Target, a secreted protein from Salinispora: MLLAATSVFAVALGFPGAAQADVVAQQNPDDVSIQSQDVWTEYWEGANLIGIGKFNADPVDAIPGDSIQACDYYPDGWRVEVRMDINPTGTWETDRVATTHGHKSPYCSPWEGGNLAEETPVLVKVCKVLDDSEEHCEDPVPGWA

Starting design, an 80-residue minibinder: VNVYFYEDNEEMYEELGKFLKRMLGFSDEEVEEVEKLVEEGADAMAEFLRRNIRKEKSDEDEIDFVSMMSSVIRAIELNQ

The site spans strands and loops of the target. The strands present Trp40, Trp44 and Leu49 alongside polar Glu42, Asn48, Lys54 and Gln69, while the loops add Ala47, Tyr73, Tyr74, Pro106, Tyr107 and Cys108. All structures and binding effects described here are computed predictions, not laboratory measurements.

The binder starts with two helices against this surface. On helix 3, Ala46, Leu49 and Arg50 gather around target Trp44. Ala46 also meets target Ala47, Arg50 forms a salt bridge with target Glu42, and Ile53 rests on target Trp40. On helix 4, Asp59 hydrogen-bonds to target Gln69, and Glu62 pairs with target Lys54 and hydrogen-bonds to target Tyr73. Further along, Ile63 covers target Pro106 through Cys108, Val66 lies against target Leu49 and Tyr73, and Arg74 touches target Pro75.

E30W/R51K/I63T ranks far worse than the starting design. Binder Glu30 and Arg51 have no lasting contact with the target, whereas Ile63 sits on the target's Pro106 loop. Threonine is smaller and more polar, so it plausibly suits that patch less well. However, the mutant cannot be placed reliably on the target, and no single swap can be blamed.

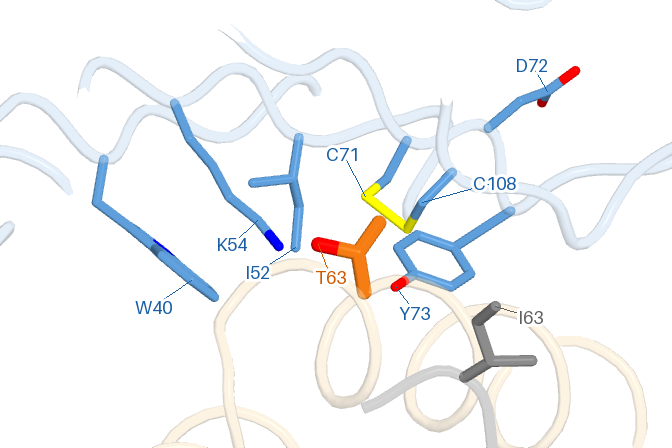
I63T overlaid on the earlier pose, with the old side chain gray, the new one orange, and target residues including Tyr73 and Cys108 blue. In every panel, a dashed line is a polar contact in that particular model; the text counts only contacts that most of the models share.

E30S/R51K/E77D also scores far below the start. Binder positions 30 and 51 remain out of contact, while Asp77 settles against target Ala47, which Glu77 only grazed. The binder shifts, and its Asp59 loses the hydrogen bond to target Gln69. That loss may contribute, but the contacts do not explain why such mild swaps move the binder.

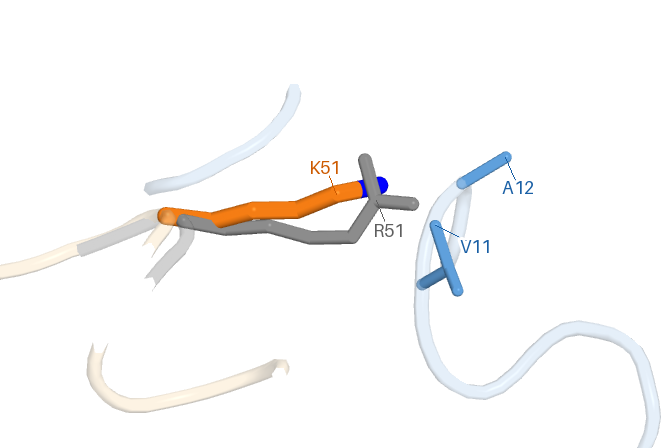
R51K, with the old binder overlaid on the new pose and target Val11 and Ala12 drawn.

With E30Q/D43P/D59E, the modelled interface deteriorates sharply. No dependable pose emerges, so any explanation is tentative. Proline could disturb helix 3 where binder Asp43 skims target Ala47, and lengthening binder Asp59 could spoil the geometry of its hydrogen bond to target Gln69, even with the charge preserved.

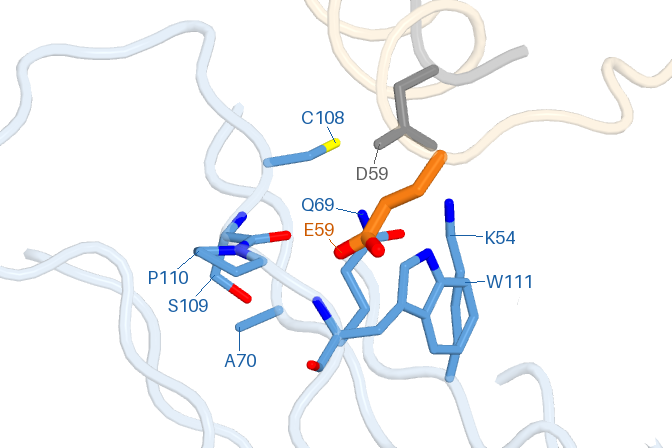
D59E overlaid on the earlier pose, with target Lys54, Gln69 and Cys108.

E30V/E47D/L49D is expected to hurt badly. Of the three binder residues, only Leu49 has a steady contact, against target Trp44. A carboxylate is costly to strip of water and is a poor substitute for leucine beside an indole ring. L49D is therefore the likeliest cause, although the mutant's placement is too uncertain to confirm it.

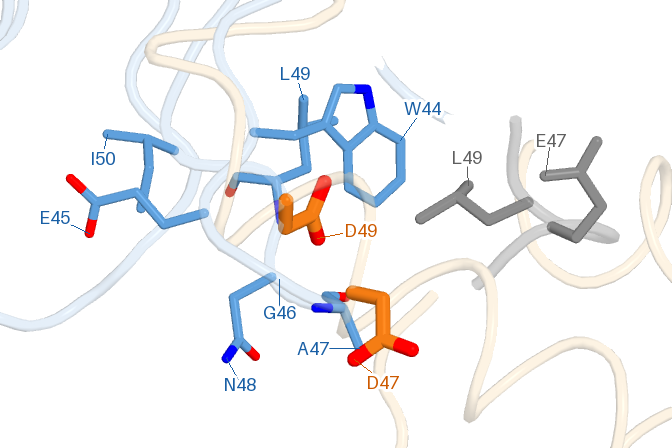
L49D and E47D overlaid on the earlier pose, with target Trp44 through Ile50.

E62I ranks better than the start and becomes the running best. Binder Ile62 keeps the packing against target Tyr73 but gives up the hydrogen bond to it and the salt bridge to target Lys54. The binder shifts so that its Asp59 pairs with Lys54 and touches target Cys108, which binder Ile63 releases. The rearrangement may more than repay the lost bonds, so the salt bridge at position 62 appears replaceable.

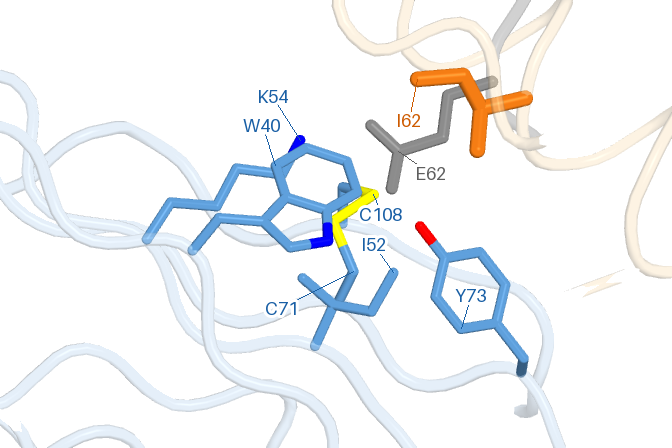
E62I with target Trp40, Lys54, Tyr73 and Cys108.

The modelled interface improves with V3A/E56L/I62E, which is carried forward as the running best. The restored binder Glu62 pairs with target Lys54 again, and binder Ile63 picks up target Tyr107 and Cys108. Since E62I is now undone, only V3A/E56L separates this design from the start. Neither residue steadily touches the target, so their benefit may be indirect, perhaps through the binder's own fold.

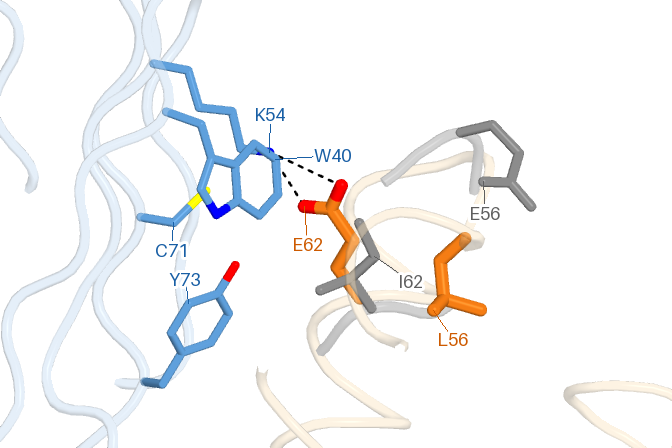
I62E and E56L with target Trp40, Lys54, Cys71 and Tyr73.

D59L/E62Y/I63M scores far below the running best. It removes the two binder acids that engage target Gln69 and Lys54, and replaces the branched Ile63, which now spans target Tyr73 and the Pro106 loop, with flexible methionine. No credible pose remains. Altering these neighbouring contacts together may leave helix 4 too little to hold it in place.

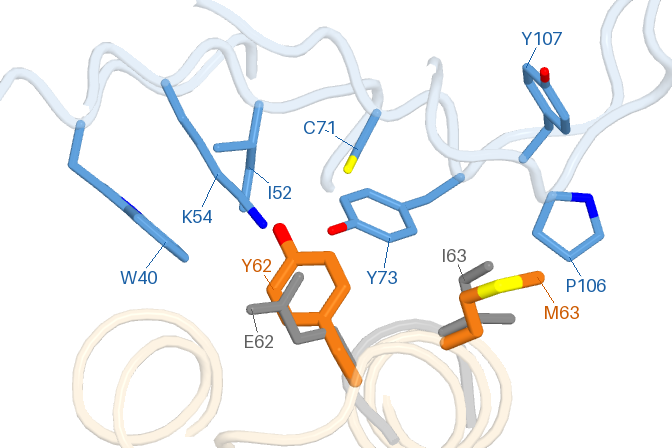
I63M and E62Y overlaid on the earlier pose, with target Lys54, Tyr73, Pro106 and Tyr107.

For D43T/I53T/E62F, the ranking is again far worse. Threonine offers target Trp40 less nonpolar surface than binder Ile53 does, and phenylalanine at binder position 62 cannot form a salt bridge with target Lys54. Because isoleucine was accepted there, lost charge alone is a weak explanation. The ring's bulk or thinner packing on Trp40 may matter, but the pose is too doubtful to tell.

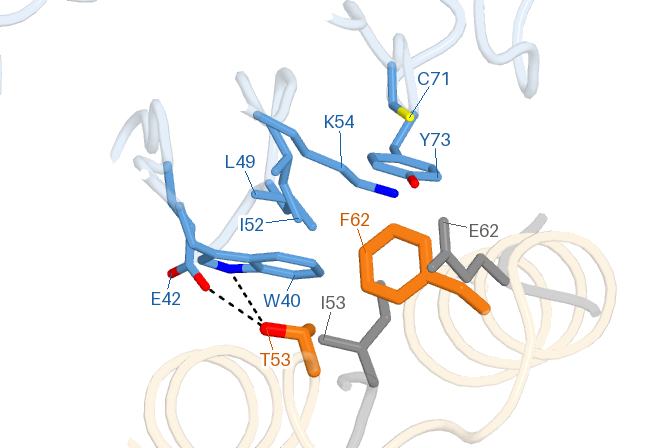
E62F and I53T with target Trp40, Ile52, Lys54 and Tyr73.

E62R alone is expected to hurt. Binder Arg62 reaches target Trp40, but it puts a positive charge close to target Lys54, where there was an attractive pair. Binder Arg50 also loses its salt bridge to target Glu42, and binder Ile63 leaves target Tyr107 and Cys108. As both glutamate and neutral isoleucine work at position 62, charge repulsion is a reasonable inference.

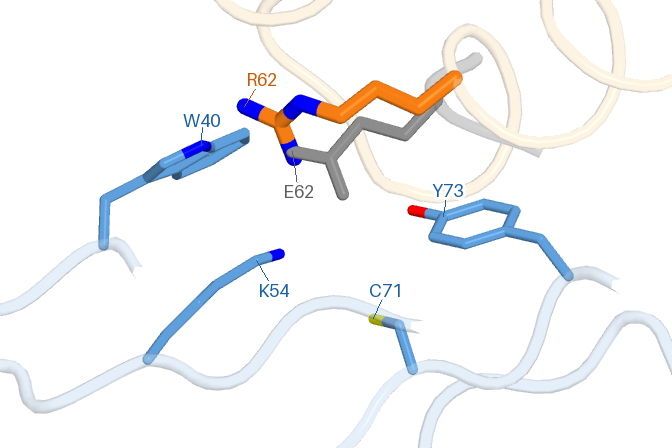
E62R with target Trp40, Lys54, Cys71 and Tyr73.

A46V/R54E/E62K makes the modelled interface deteriorate severely, leaving no trustworthy pose. Lysine at binder position 62 would again face target Lys54 with a like charge. R54E also reverses the charge of binder Arg54, which lies on target Trp40, and an aromatic face generally suits a cation better than an anion. The share due to A46V, beside target Trp44, cannot be separated here.

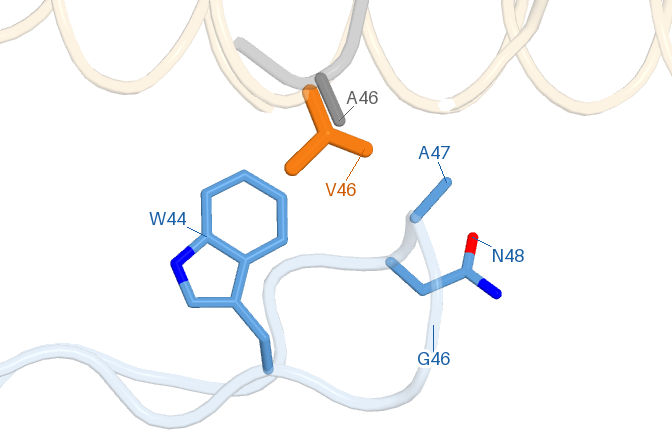
A46V overlaid on the earlier pose, with target Trp44, Gly46, Ala47 and Asn48.

A46L/R54S/I63Y ranks far worse than the running best. Two binder side chains grow, at position 46 against target Trp44 and Ala47 and at position 63 against the target's Pro106 loop, while serine at 54 probably falls short of target Trp40. Crowding and lost packing are both plausible, though the new contacts cannot be modelled reliably.

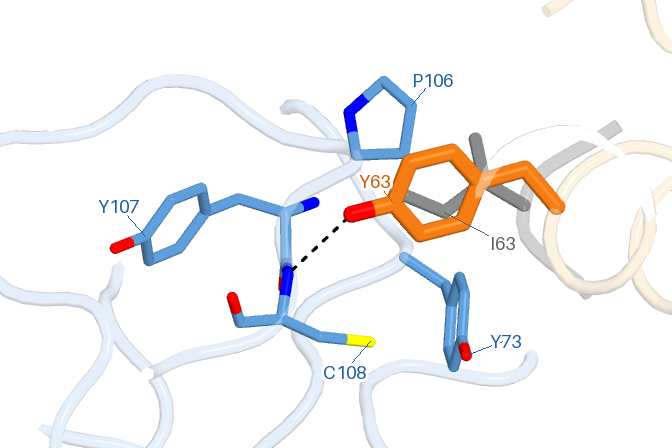
I63Y with target Tyr73, Pro106, Tyr107 and Cys108.

A46I/L49H/I63V is likewise expected to hurt a great deal. In a shifted pose, binder Ile46 keeps target Ala47 but loses Trp44, which binder His49 still touches. Binder Val63 retains target Tyr73 and Pro106 but no longer reaches Tyr107 or Cys108. Packing thus appears to thin on both helices, and a new contact between binder Glu62 and target Trp40 does not make up for it.

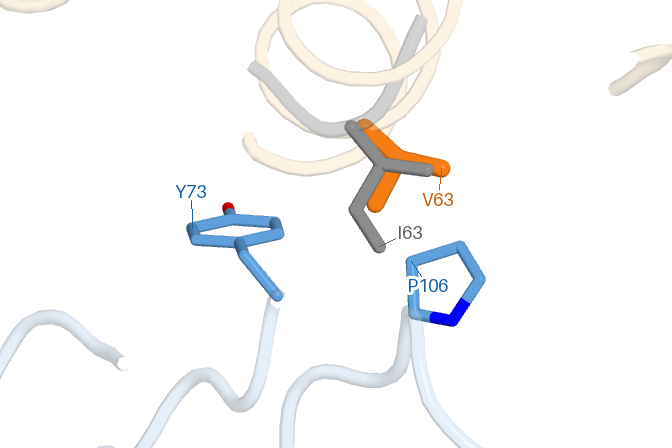
I63V, with the old binder overlaid on the new pose and target Tyr73 and Pro106 drawn.

The single swap R50G scores below the running best. Binder Arg50 does two jobs, pairing its charged tip with target Glu42 and lying against target Trp44, and glycine hardly reaches either. Losing both interactions probably explains the drop, and glycine's flexibility may also weaken helix 3.

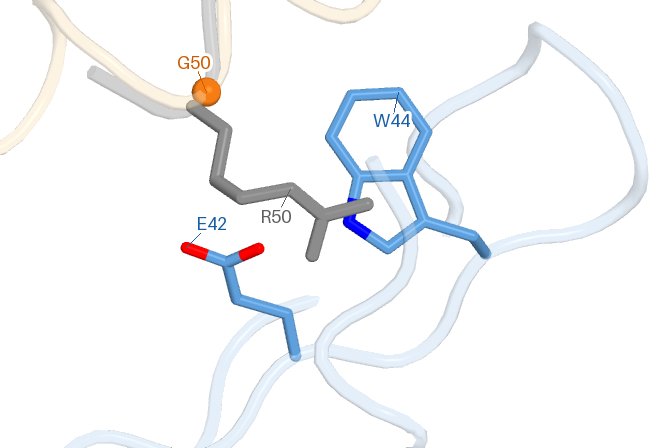
R50G with target Glu42 and Trp44.

Under M45I/D59T/I63K, the modelled interface deteriorates greatly. The binder moves, bringing its Glu62 against target Tyr73, while position 45 stays out of contact. Binder Thr59 keeps target Cys108 but lacks the hydrogen bond to Gln69. Binder Lys63 loses target Tyr107 and now carries a charge among Tyr73, Pro106 and Cys108. Many contacts survive, which suggests that their chemistry matters as well as their presence.

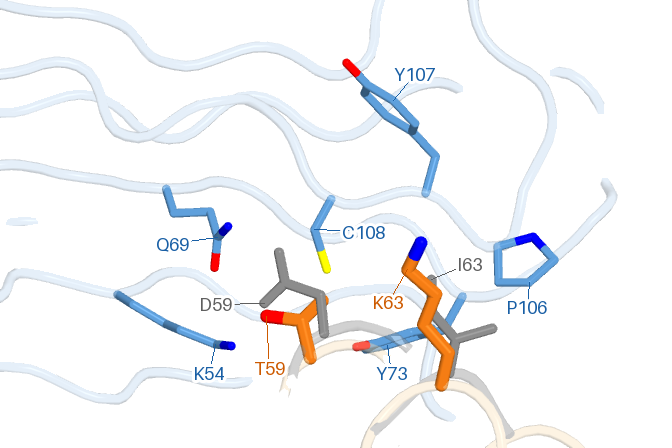
I63K and D59T with target Gln69, Tyr73 and Pro106 through Cys108.

A3S/A46V/L78E ranks about level with the running best and is not kept. Binder positions 3 and 78 make no steady target contact, and Val46 touches target Trp44 and Ala47 just as alanine does. Valine seems tolerated here, which points toward the charge reversals as the trouble in A46V/R54E/E62K.

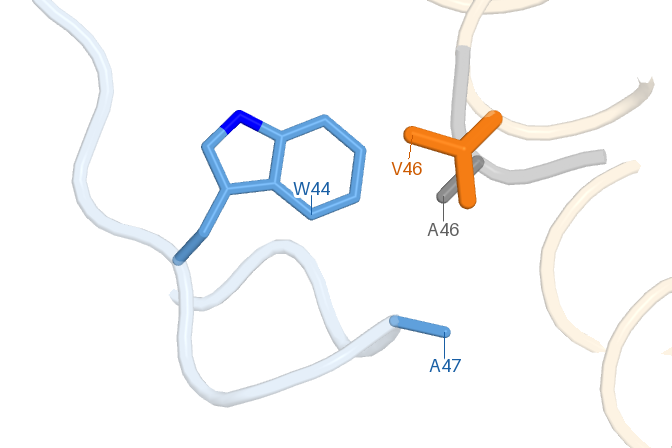
A46V with target Trp44 and Ala47.

E7V/N9D/E77Q is expected to make little difference, and the running best stands. The two helix 1 positions do not engage the target before or after. Binder Gln77, like the glutamate it replaces, only brushes target Ala47 and Asn48, so a negative charge appears unnecessary there.

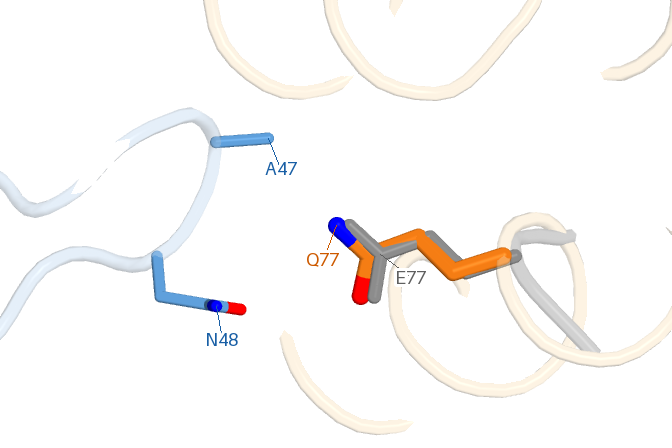
E77Q, with the old binder overlaid on the new pose and target Ala47 and Asn48 drawn.

D43W/E62Q/I63L ranks worse than the running best. Binder Trp43 gains contact with target Gly46, as does binder Val1 with target Pro106. Against that, binder Gln62 offers target Lys54 a hydrogen bond in place of a salt bridge, and binder Leu63 misses target Tyr107. The added contacts seem not to offset these central changes, though the swaps cannot be weighed separately.

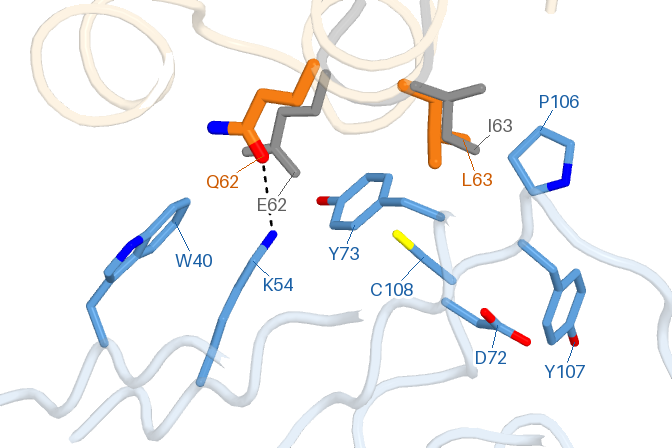
I63L and E62Q with target Lys54, Tyr73 and Pro106 through Cys108.

S70N/R74D/E77K scores above the running best and replaces it. Beforehand, binder Ser70 and Arg74 have no steady partner, and Glu77 makes only glancing contact. Now binder Asn70 nestles against target Asn48 and Tyr74, hydrogen-bonding to Asn48 and to the backbone of target Leu49. Binder Asp74 hydrogen-bonds to target Asn48 and Tyr74 and rests against the tyrosine, while binder Lys77 also bonds to Asn48. The three swaps lie on successive turns of helix 4, and an asparagine amide can both donate and accept hydrogen bonds. The resulting network probably explains the gain, with credit going to the set.

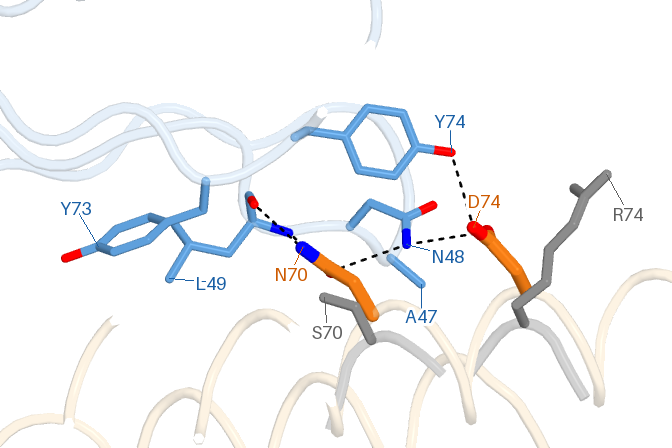
S70N and R74D with target Asn48, Leu49 and Tyr74.

The best design overall carries V3A/E56L/S70N/R74D/E77K, ranks far better than the start and has a confidently predicted interface: VNAYFYEDNEEMYEELGKFLKRMLGFSDEEVEEVEKLVEEGADAMAEFLRRNIRKLKSDEDEIDFVSMMNSVIDAIKLNQ

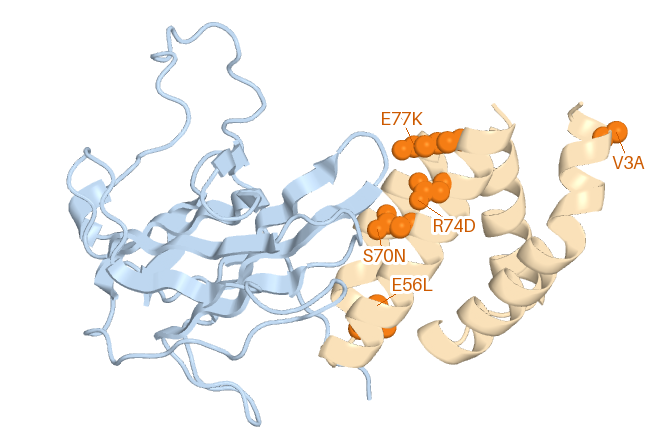
The whole final complex, with the target pale blue, the binder pale orange and side chains that differ from the start as orange spheres.

The predictions favor a binder that covers the target's aromatic residues with nonpolar side chains and places polar partners around them. On helix 3, that means alanine or valine at 46 and leucine at 49 against target Trp44, arginine at 50 to reach both target Trp44 and Glu42, and Ile53 and Arg54 on target Trp40.

On helix 4, they favor Asp59 for target Gln69, Ile63 across target Tyr73 and Pro106 through Cys108, and either glutamate or isoleucine at 62, with glutamate pairing with target Lys54 in the best design. Binder Val66 on target Leu49 and Tyr73, and binder Ile73 on target Ala47, complete the packing but are untested. Binder Asn70, Asp74 and Lys77 together supply hydrogen bonds around target Asn48 and Tyr74.

The clearest things to avoid are a positive charge at binder position 62 and stripping the side chain from Arg50, since single swaps support both. Residues larger than valine at 46, polar residues at 49, and the replacements tried at 53, 54, 59 and 63 all occur only in lower-ranking mutants. Each comes with other swaps, so those warnings are less certain, but even valine and leucine cover less of the target's Pro106 loop in the models than binder Ile63 does.